User: The target is a response regulator receiver domain-containing protein from Cryptosporangium: MTDGGGATGRSRRVLIVEDQPDLAALFTLQLQALGWRVDQVGTEAEAIQIAATEPPDAIIIDTLIPAADGQPLIDRLRAELAGRPCRLIISTIYEPSDFAGVDVDAVLTLPHHRAALEYALLAS
The starting nanobody is: DVQLQASGGGSVQAGGSLRLSCVASQNLEGFFLVGWYRQVPGSQRERVALIFDDETLGAGSVEGRFTISRDNAKNSIYLQMNNLKPEDSAVYYCRAELPHEYWGQGTQVTVSS

This is the structural model for those sequences.
Amino acid sequence: MTDGGGATGRSRRVLIVEDQPDLAALFTLQLQALGWRVDQVGTEAEAIQIAATEPPDAIIIDTLIPAADGQPLIDRLRAELAGRPCRLIISTIYEPSDFAGVDVDAVLTLPHHRAALEYALLAS
Amino acid sequence: DVQLQASGGGSVQAGGSLRLSCVASQNLEGFFLVGWYRQVPGSQRERVALIFDDETLGAGSVEGRFTISRDNAKNSIYLQMNNLKPEDSAVYYCRAELPHEYWGQGTQVTVSS
Repeated sequence: MTDGGGATGRSRRVLIVEDQPDLAALFTLQLQALGWRVDQVGTEAEAIQIAATEPPDAIIIDTLIPAADGQPLIDRLRAELAGRPCRLIISTIYEPSDFAGVDVDAVLTLPHHRAALEYALLAS
Repeated sequence: DVQLQASGGGSVQAGGSLRLSCVASQNLEGFFLVGWYRQVPGSQRERVALIFDDETLGAGSVEGRFTISRDNAKNSIYLQMNNLKPEDSAVYYCRAELPHEYWGQGTQVTVSS
């Protein structure tokens, strides 16, 4: 979405990767209140597919745990995005330091305050 | 461990009201998700109302007739149910999560036509 305007000239899209329907609904409520168009998928594989076929402006990932190496997912998502601007954000019940080795734009601890969520989505 | 005690259920005629209470064994202020679900036999638990930070999320199936609230000083959450219908008959469970999921034992609501 580059012709006729940058990200500011159209509705921004965010993809939520969240397998719990109630959390997905709560995230959607918060993001829609911030003016975002929201899509959701329940799995990392679905997220990779969407990144490849209909890249969003941001992806919020709530499926990672510290015991698993999350960097391969991040690498795969960036590859599918093919250099398109997209903020990658981890949403987690764990400490942000537990993800220090994972190359994302922000780590947010649940529950997100709307202001923290907005900052993570828009900071450069 | 956190223990949740649900109460306030009962029998009521259609159009009536009930208020459910859930008392926790500890302060709920640190929990990122608290709320109410309901279940009829043979079905999955259905979200009724949740509190997440400062947001509340109701279910479309209750059409704004139910209001969730929280009193952190009393370690309690409440569900005010108005204009009850027979299809609201269910066992109502309170839930709290941080990060472990805790459920109350349930309280039966029966709405007669």
How does it sit?

Expert: All structures and binding effects here are computed and would need experimental confirmation. Numbering is sequential, not antibody-style. The binder's Tyr37, Arg47, Leu50 and Arg95 surround target Asp22, both arginines forming salt bridges. In CDR2, Phe52 lies against target Leu23, Leu26, Phe27, Gln30, Leu110 and Pro111. In CDR1, Phe32 meets target Ile93, Leu110 and Pro111.

User: Binder Glu55 touches target Gln30 and pairs with Arg114, while Glu97 in CDR3 grazes Gln20. Is the predicted effect of E55D with E97Q positive, negative or null?

Expert: Strongly positive, so both carry forward. Asp55 keeps the salt bridge and hydrogen-bonds to target Gln30, and Gln97 hydrogen-bonds to Gln20. The shorter acid may fit better, but either change could be responsible.

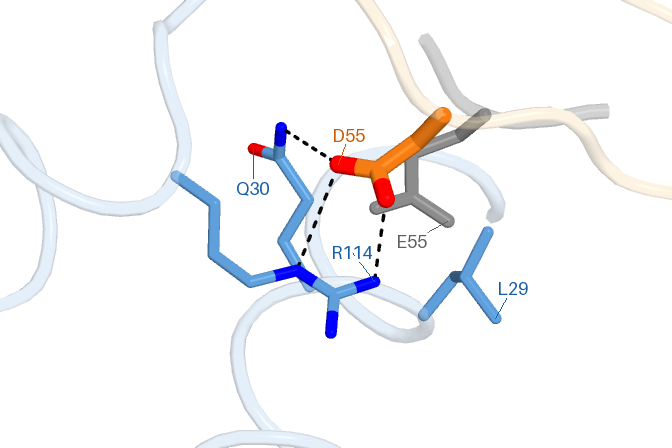
E55D near target Leu29, Gln30 and Arg114, with the old side chain gray, the new one orange and the target blue. These views use one predicted model apiece and draw its polar contacts as dashes; the text counts only contacts that most of the models share.

User: Binder Thr56 brushes target Leu29, and Leu57 rests on Ala25, Leu26 and Leu29. Where does T56S with L57T stand against the best design so far?

Expert: Far behind in predicted binding, with no reliable placement. Threonine probably covers that nonpolar helix face less well than leucine.

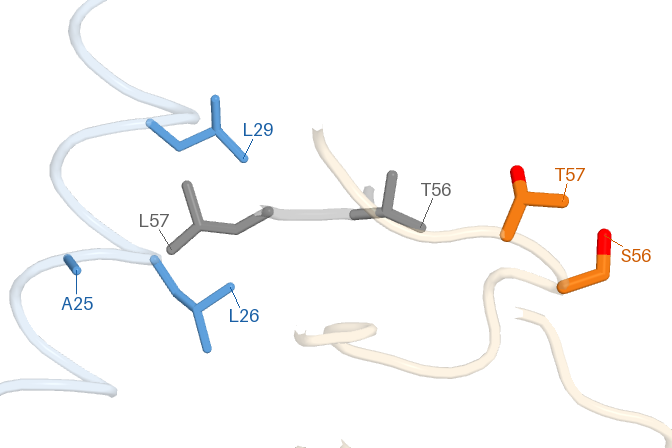
L57T and T56S, overlaid on the earlier pose, near target Ala25, Leu26 and Leu29.

User: Binder Asp53 touches target Pro111 and His112 and hydrogen-bonds to His113. Arg95 pairs with Asp22. Would D53N with R95L make a poorer binder?

Expert: Yes, a much poorer one in the model. Asn53 keeps the His113 bond and adds one to the Pro111 backbone, but Leu95 makes no lasting contact. The lost salt bridge is the likelier cause.

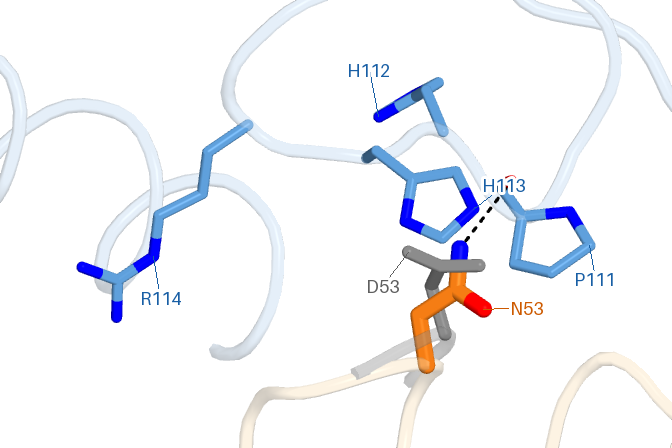
D53N beside target Pro111, His112, His113 and Arg114.

User: Binder Phe31 skims target Pro111, and Leu33 skims Asp22, Leu23 and Leu26. Do F31G, L33F and R95W, which replaces that Asp22 partner, leave the target held more firmly?

Expert: No, far less firmly by prediction, and the pose is uncertain. Lost charge pairing and crowding by the new rings are both plausible.

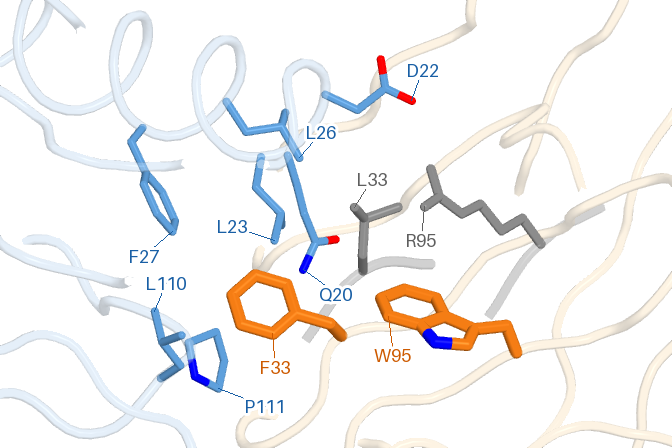
L33F and R95W near target Asp22, Leu23 and Leu26.

User: Binder Glu29 has no stable contact, Asp53 bonds to target His113, and Pro99 touches Ile93. Up, down or flat after E29F, D53A and P99R?

Expert: Predicted binding goes up, and all three stay. Arg99 touches target Ile93 and Tyr94, hydrogen-bonding to the latter. Ala53 sits against Pro111 and His113, binder Asp54 takes over the His113 bond, and Phe29 makes no steady contact. The added reach to Tyr94 may help, though no change is isolated.

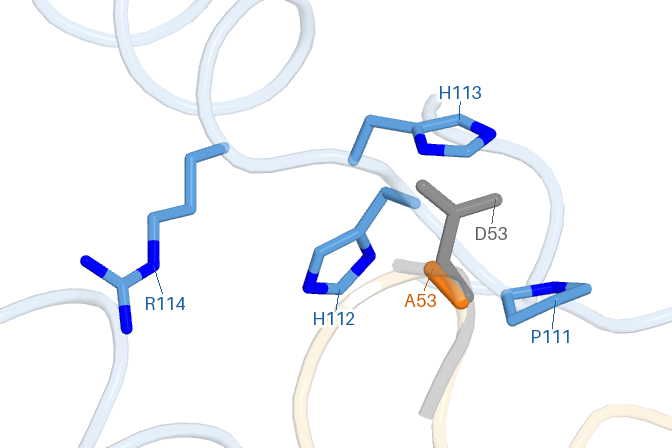
D53A beside target Pro111, His112, His113 and Arg114.

User: Binder Phe52 spans the patch from target Leu23 and Phe27 across to Pro111 and His112. Does F52S strengthen, weaken or preserve binding?

Expert: It weakens it greatly, by this estimate. Ser52 only grazes target Leu26 and Gln30, and binder Asp55 loses its Gln30 bond. The ring apparently fills a hydrophobic hollow that serine leaves empty.

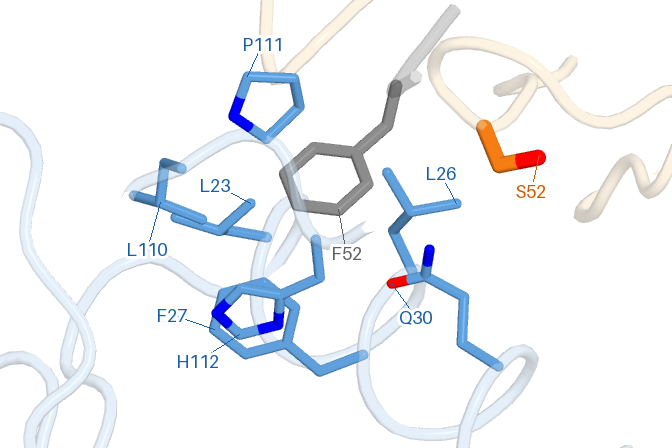
F52S amid target Leu23, Leu26, Phe27, Gln30 and Pro111.

User: Binder Leu98 leans on target Ile93. Is the effect of L98G positive, negative or null?

Expert: Positive in the prediction, so it joins the best design so far. Gly98 hardly reaches Ile93, so contacts don't explain the gain. Glycine may let CDR3 settle more comfortably.

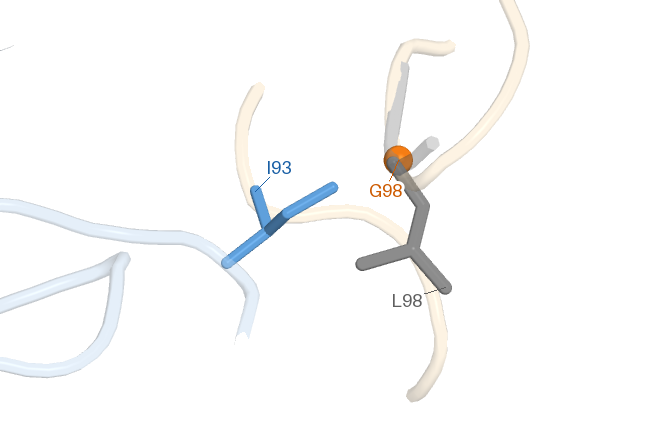
L98G next to target Ile93.

User: Binder Phe52 fills its hollow, and Asp54 bonds to target His113. Where does F52L with D54Q stand?

Expert: Far behind the best design so far, as modelled, without a dependable pose. Leucine may be too small to replace the ring, although Gln54 could also contribute.

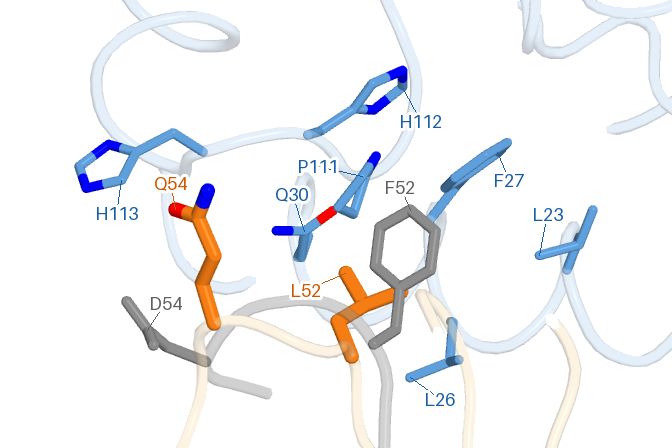
F52L and D54Q near target Leu26, Phe27, Pro111 and His113.

User: Binder Asp55 bonds to target Gln30 and pairs with Arg114. Suppose D55N were present: would binding be poorer?

Expert: Yes, it is expected to be far poorer. Asn55 keeps the Gln30 bond but loses Arg114, and binder Asp54 loses its His113 bond. Asparagine is almost the same shape as aspartate, which points to the charge.

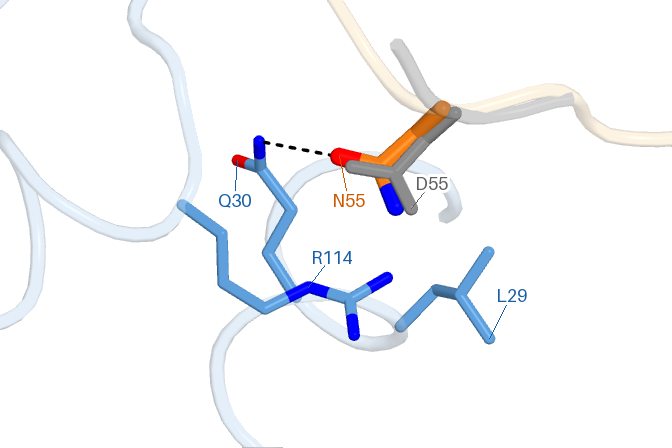
D55N near target Leu29, Gln30 and Arg114.

User: Binder Ala53, next to Phe52 in its hollow, touches target Pro111 and His113. Does F52G with A53T give a firmer hold?

Expert: No, a far looser one is predicted. Thr53 keeps those neighbors, but Gly52 scarcely meets target Leu26 and Gln30. The binder shifts and its Leu57 leaves Ala25 and Leu26, probably because the ring no longer anchors CDR2.

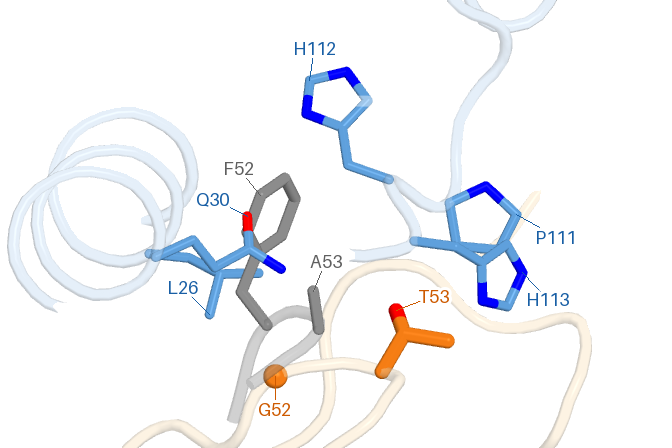
F52G and A53T near target Leu26, Gln30, Pro111 and His113, with the old binder overlaid on the new pose.

User: Binder Phe32 contacts target Leu23, Ile93, Leu110 and Pro111, while Gln97 now only brushes Gln20. Up, down or flat after F32L and Q97T?

Expert: Down, in the model. Leu32 keeps the other contacts but misses Pro111, and Thr97 has no steady partner. Shorter reach at either position could explain it.

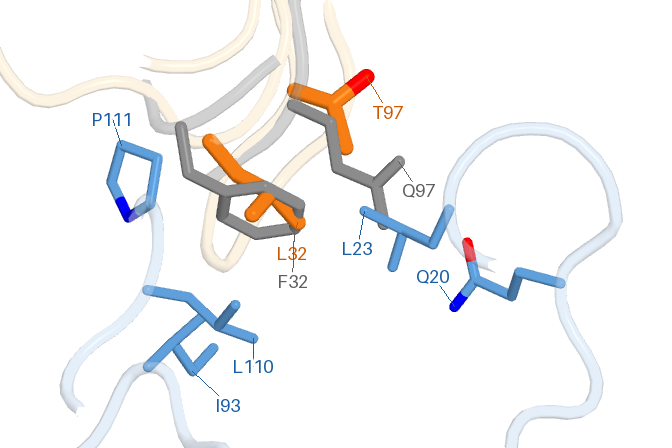
F32L and Q97T near target Gln20, Leu23, Ile93, Leu110 and Pro111.

User: Binder Asp55 engages target Gln30 and Arg114, Leu57 covers Ala25 and Leu26, and Arg99 meets Ile93 and Tyr94. What is your estimate for D55Q, L57K and R99I?

Expert: They greatly weaken predicted binding, and no trustworthy pose emerges. Removing the acid by Arg114 and putting a charge against a nonpolar surface are both likely costs.

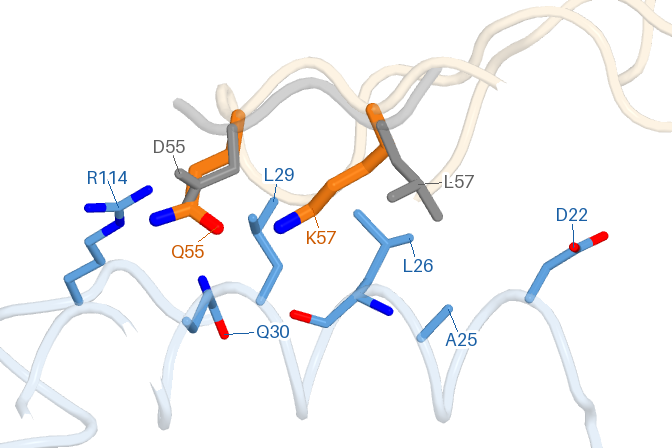
L57K and D55Q, overlaid on the earlier pose, near target Ala25, Leu26, Gln30 and Arg114.

User: F52M, D55E and R95H alter the binder's ring in the hollow and its partners for target Arg114 and Asp22. Positive, negative or null?

Expert: Strongly negative, as computed. Met52 reaches only target Leu26, Phe27 and Pro111. Glu55 keeps its salt bridge but not the Gln30 hydrogen bond, and His95 loses Asp22. Each loss may contribute.

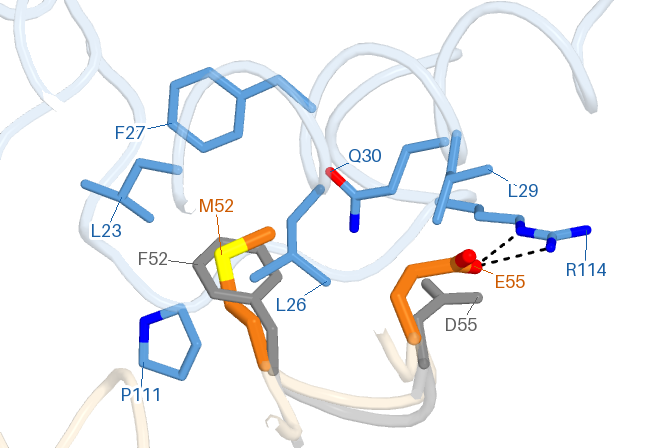
F52M and D55E near target Leu26, Phe27, Gln30, Pro111 and Arg114.

User: Binder Phe32 and Phe52 share target Leu23, Leu110 and Pro111, and Arg99 touches Ile93 and Tyr94. Where does the design with F32V, F52L and R99G stand?

Expert: Far behind by prediction, with its placement unresolved. Shrinking all three probably leaves too little hydrophobic surface covered.

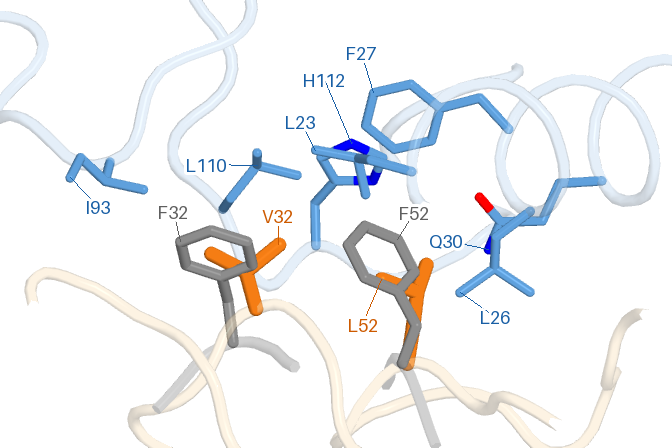
F52L and F32V near target Leu23, Phe27, Ile93 and Leu110.

User: Suppose F32I and F52G replace those same rings, and Q97L replaces the glutamine grazing target Gln20. A poorer binder?

Expert: Yes, far poorer as modelled. The pose moves, Ile32 retains only target Leu110, and Gly52 hardly touches Leu26 and Gln30. Leu97 gains Leu23, seemingly too little to offset the missing rings.

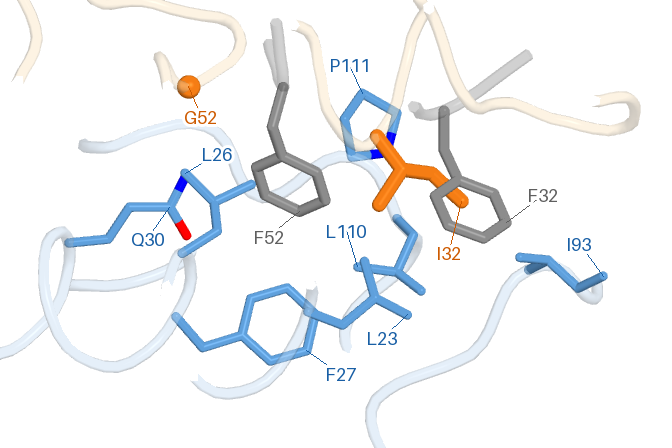
F52G and F32I near target Leu23, Leu26, Gln30 and Leu110.

User: F32W and F52L change the rings that meet target Leu110 and Pro111, and R99G removes the side chain by Tyr94. Is the target held more firmly?

Expert: No, far less firmly in the prediction, and no pose is convincing. A larger ring at 32 does not rescue the other changes, though its own effect is unknown.

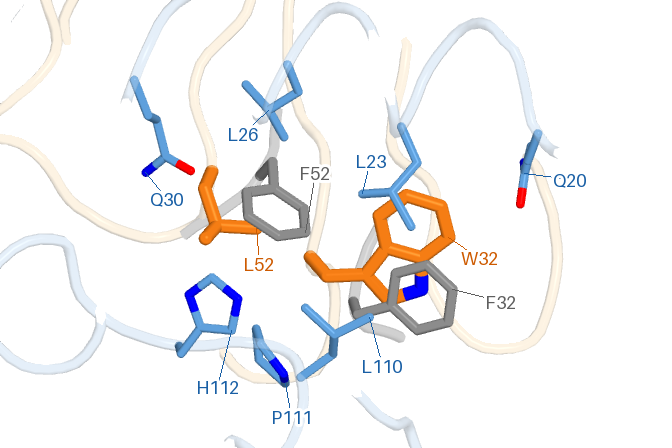
F52L and F32W near target Leu23, Leu26, Leu110 and Pro111.

User: Which design is best overall, and what does this target want?

Expert: The best carries E29F, D53A, E55D, E97Q, L98G and P99R: DVQLQASGGGSVQAGGSLRLSCVASQNLFGFFLVGWYRQVPGSQRERVALIFADDTLGAGSVEGRFTISRDNAKNSIYLQMNNLKPEDSAVYYCRAQGRHEYWGQGTQVTVSS

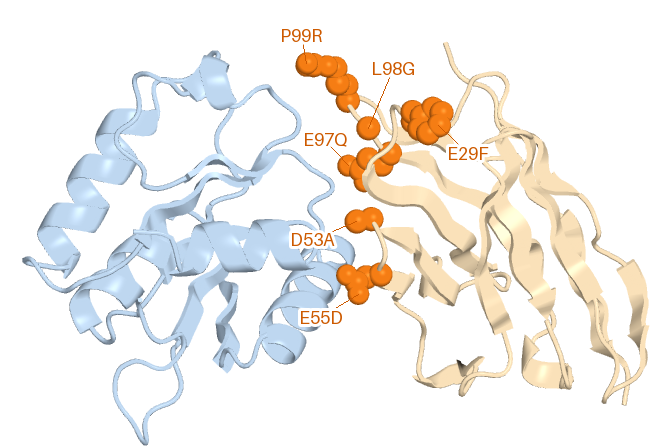
The final complex, with the target pale blue, the binder pale orange and changed side chains as orange spheres.

It has a confidently modelled interface and is predicted to bind far better than the start.

The predictions favor a hydrophobic center flanked by charge pairs. Binder Phe52 fills the hollow between the target's Leu23–Gln30 helix and Leu110–His112 loop, with Phe32 alongside and Leu57 covering Ala25 and Leu26. On one flank, binder Arg47 and Arg95, helped by Tyr37 and Leu50, engage target Asp22. On the other, a short acid at 55 serves Gln30 and Arg114, while Asp54 bonds to His113. Glycine is favored over leucine at 98. Ala53, Gln97 and Arg99 appear compatible, though none is tested alone.

The clearest things to avoid are shrinking Phe52 and neutralizing Asp55. Replacing Arg95, Leu57 or Phe32 also looks unfavorable, but that evidence comes only from combined changes.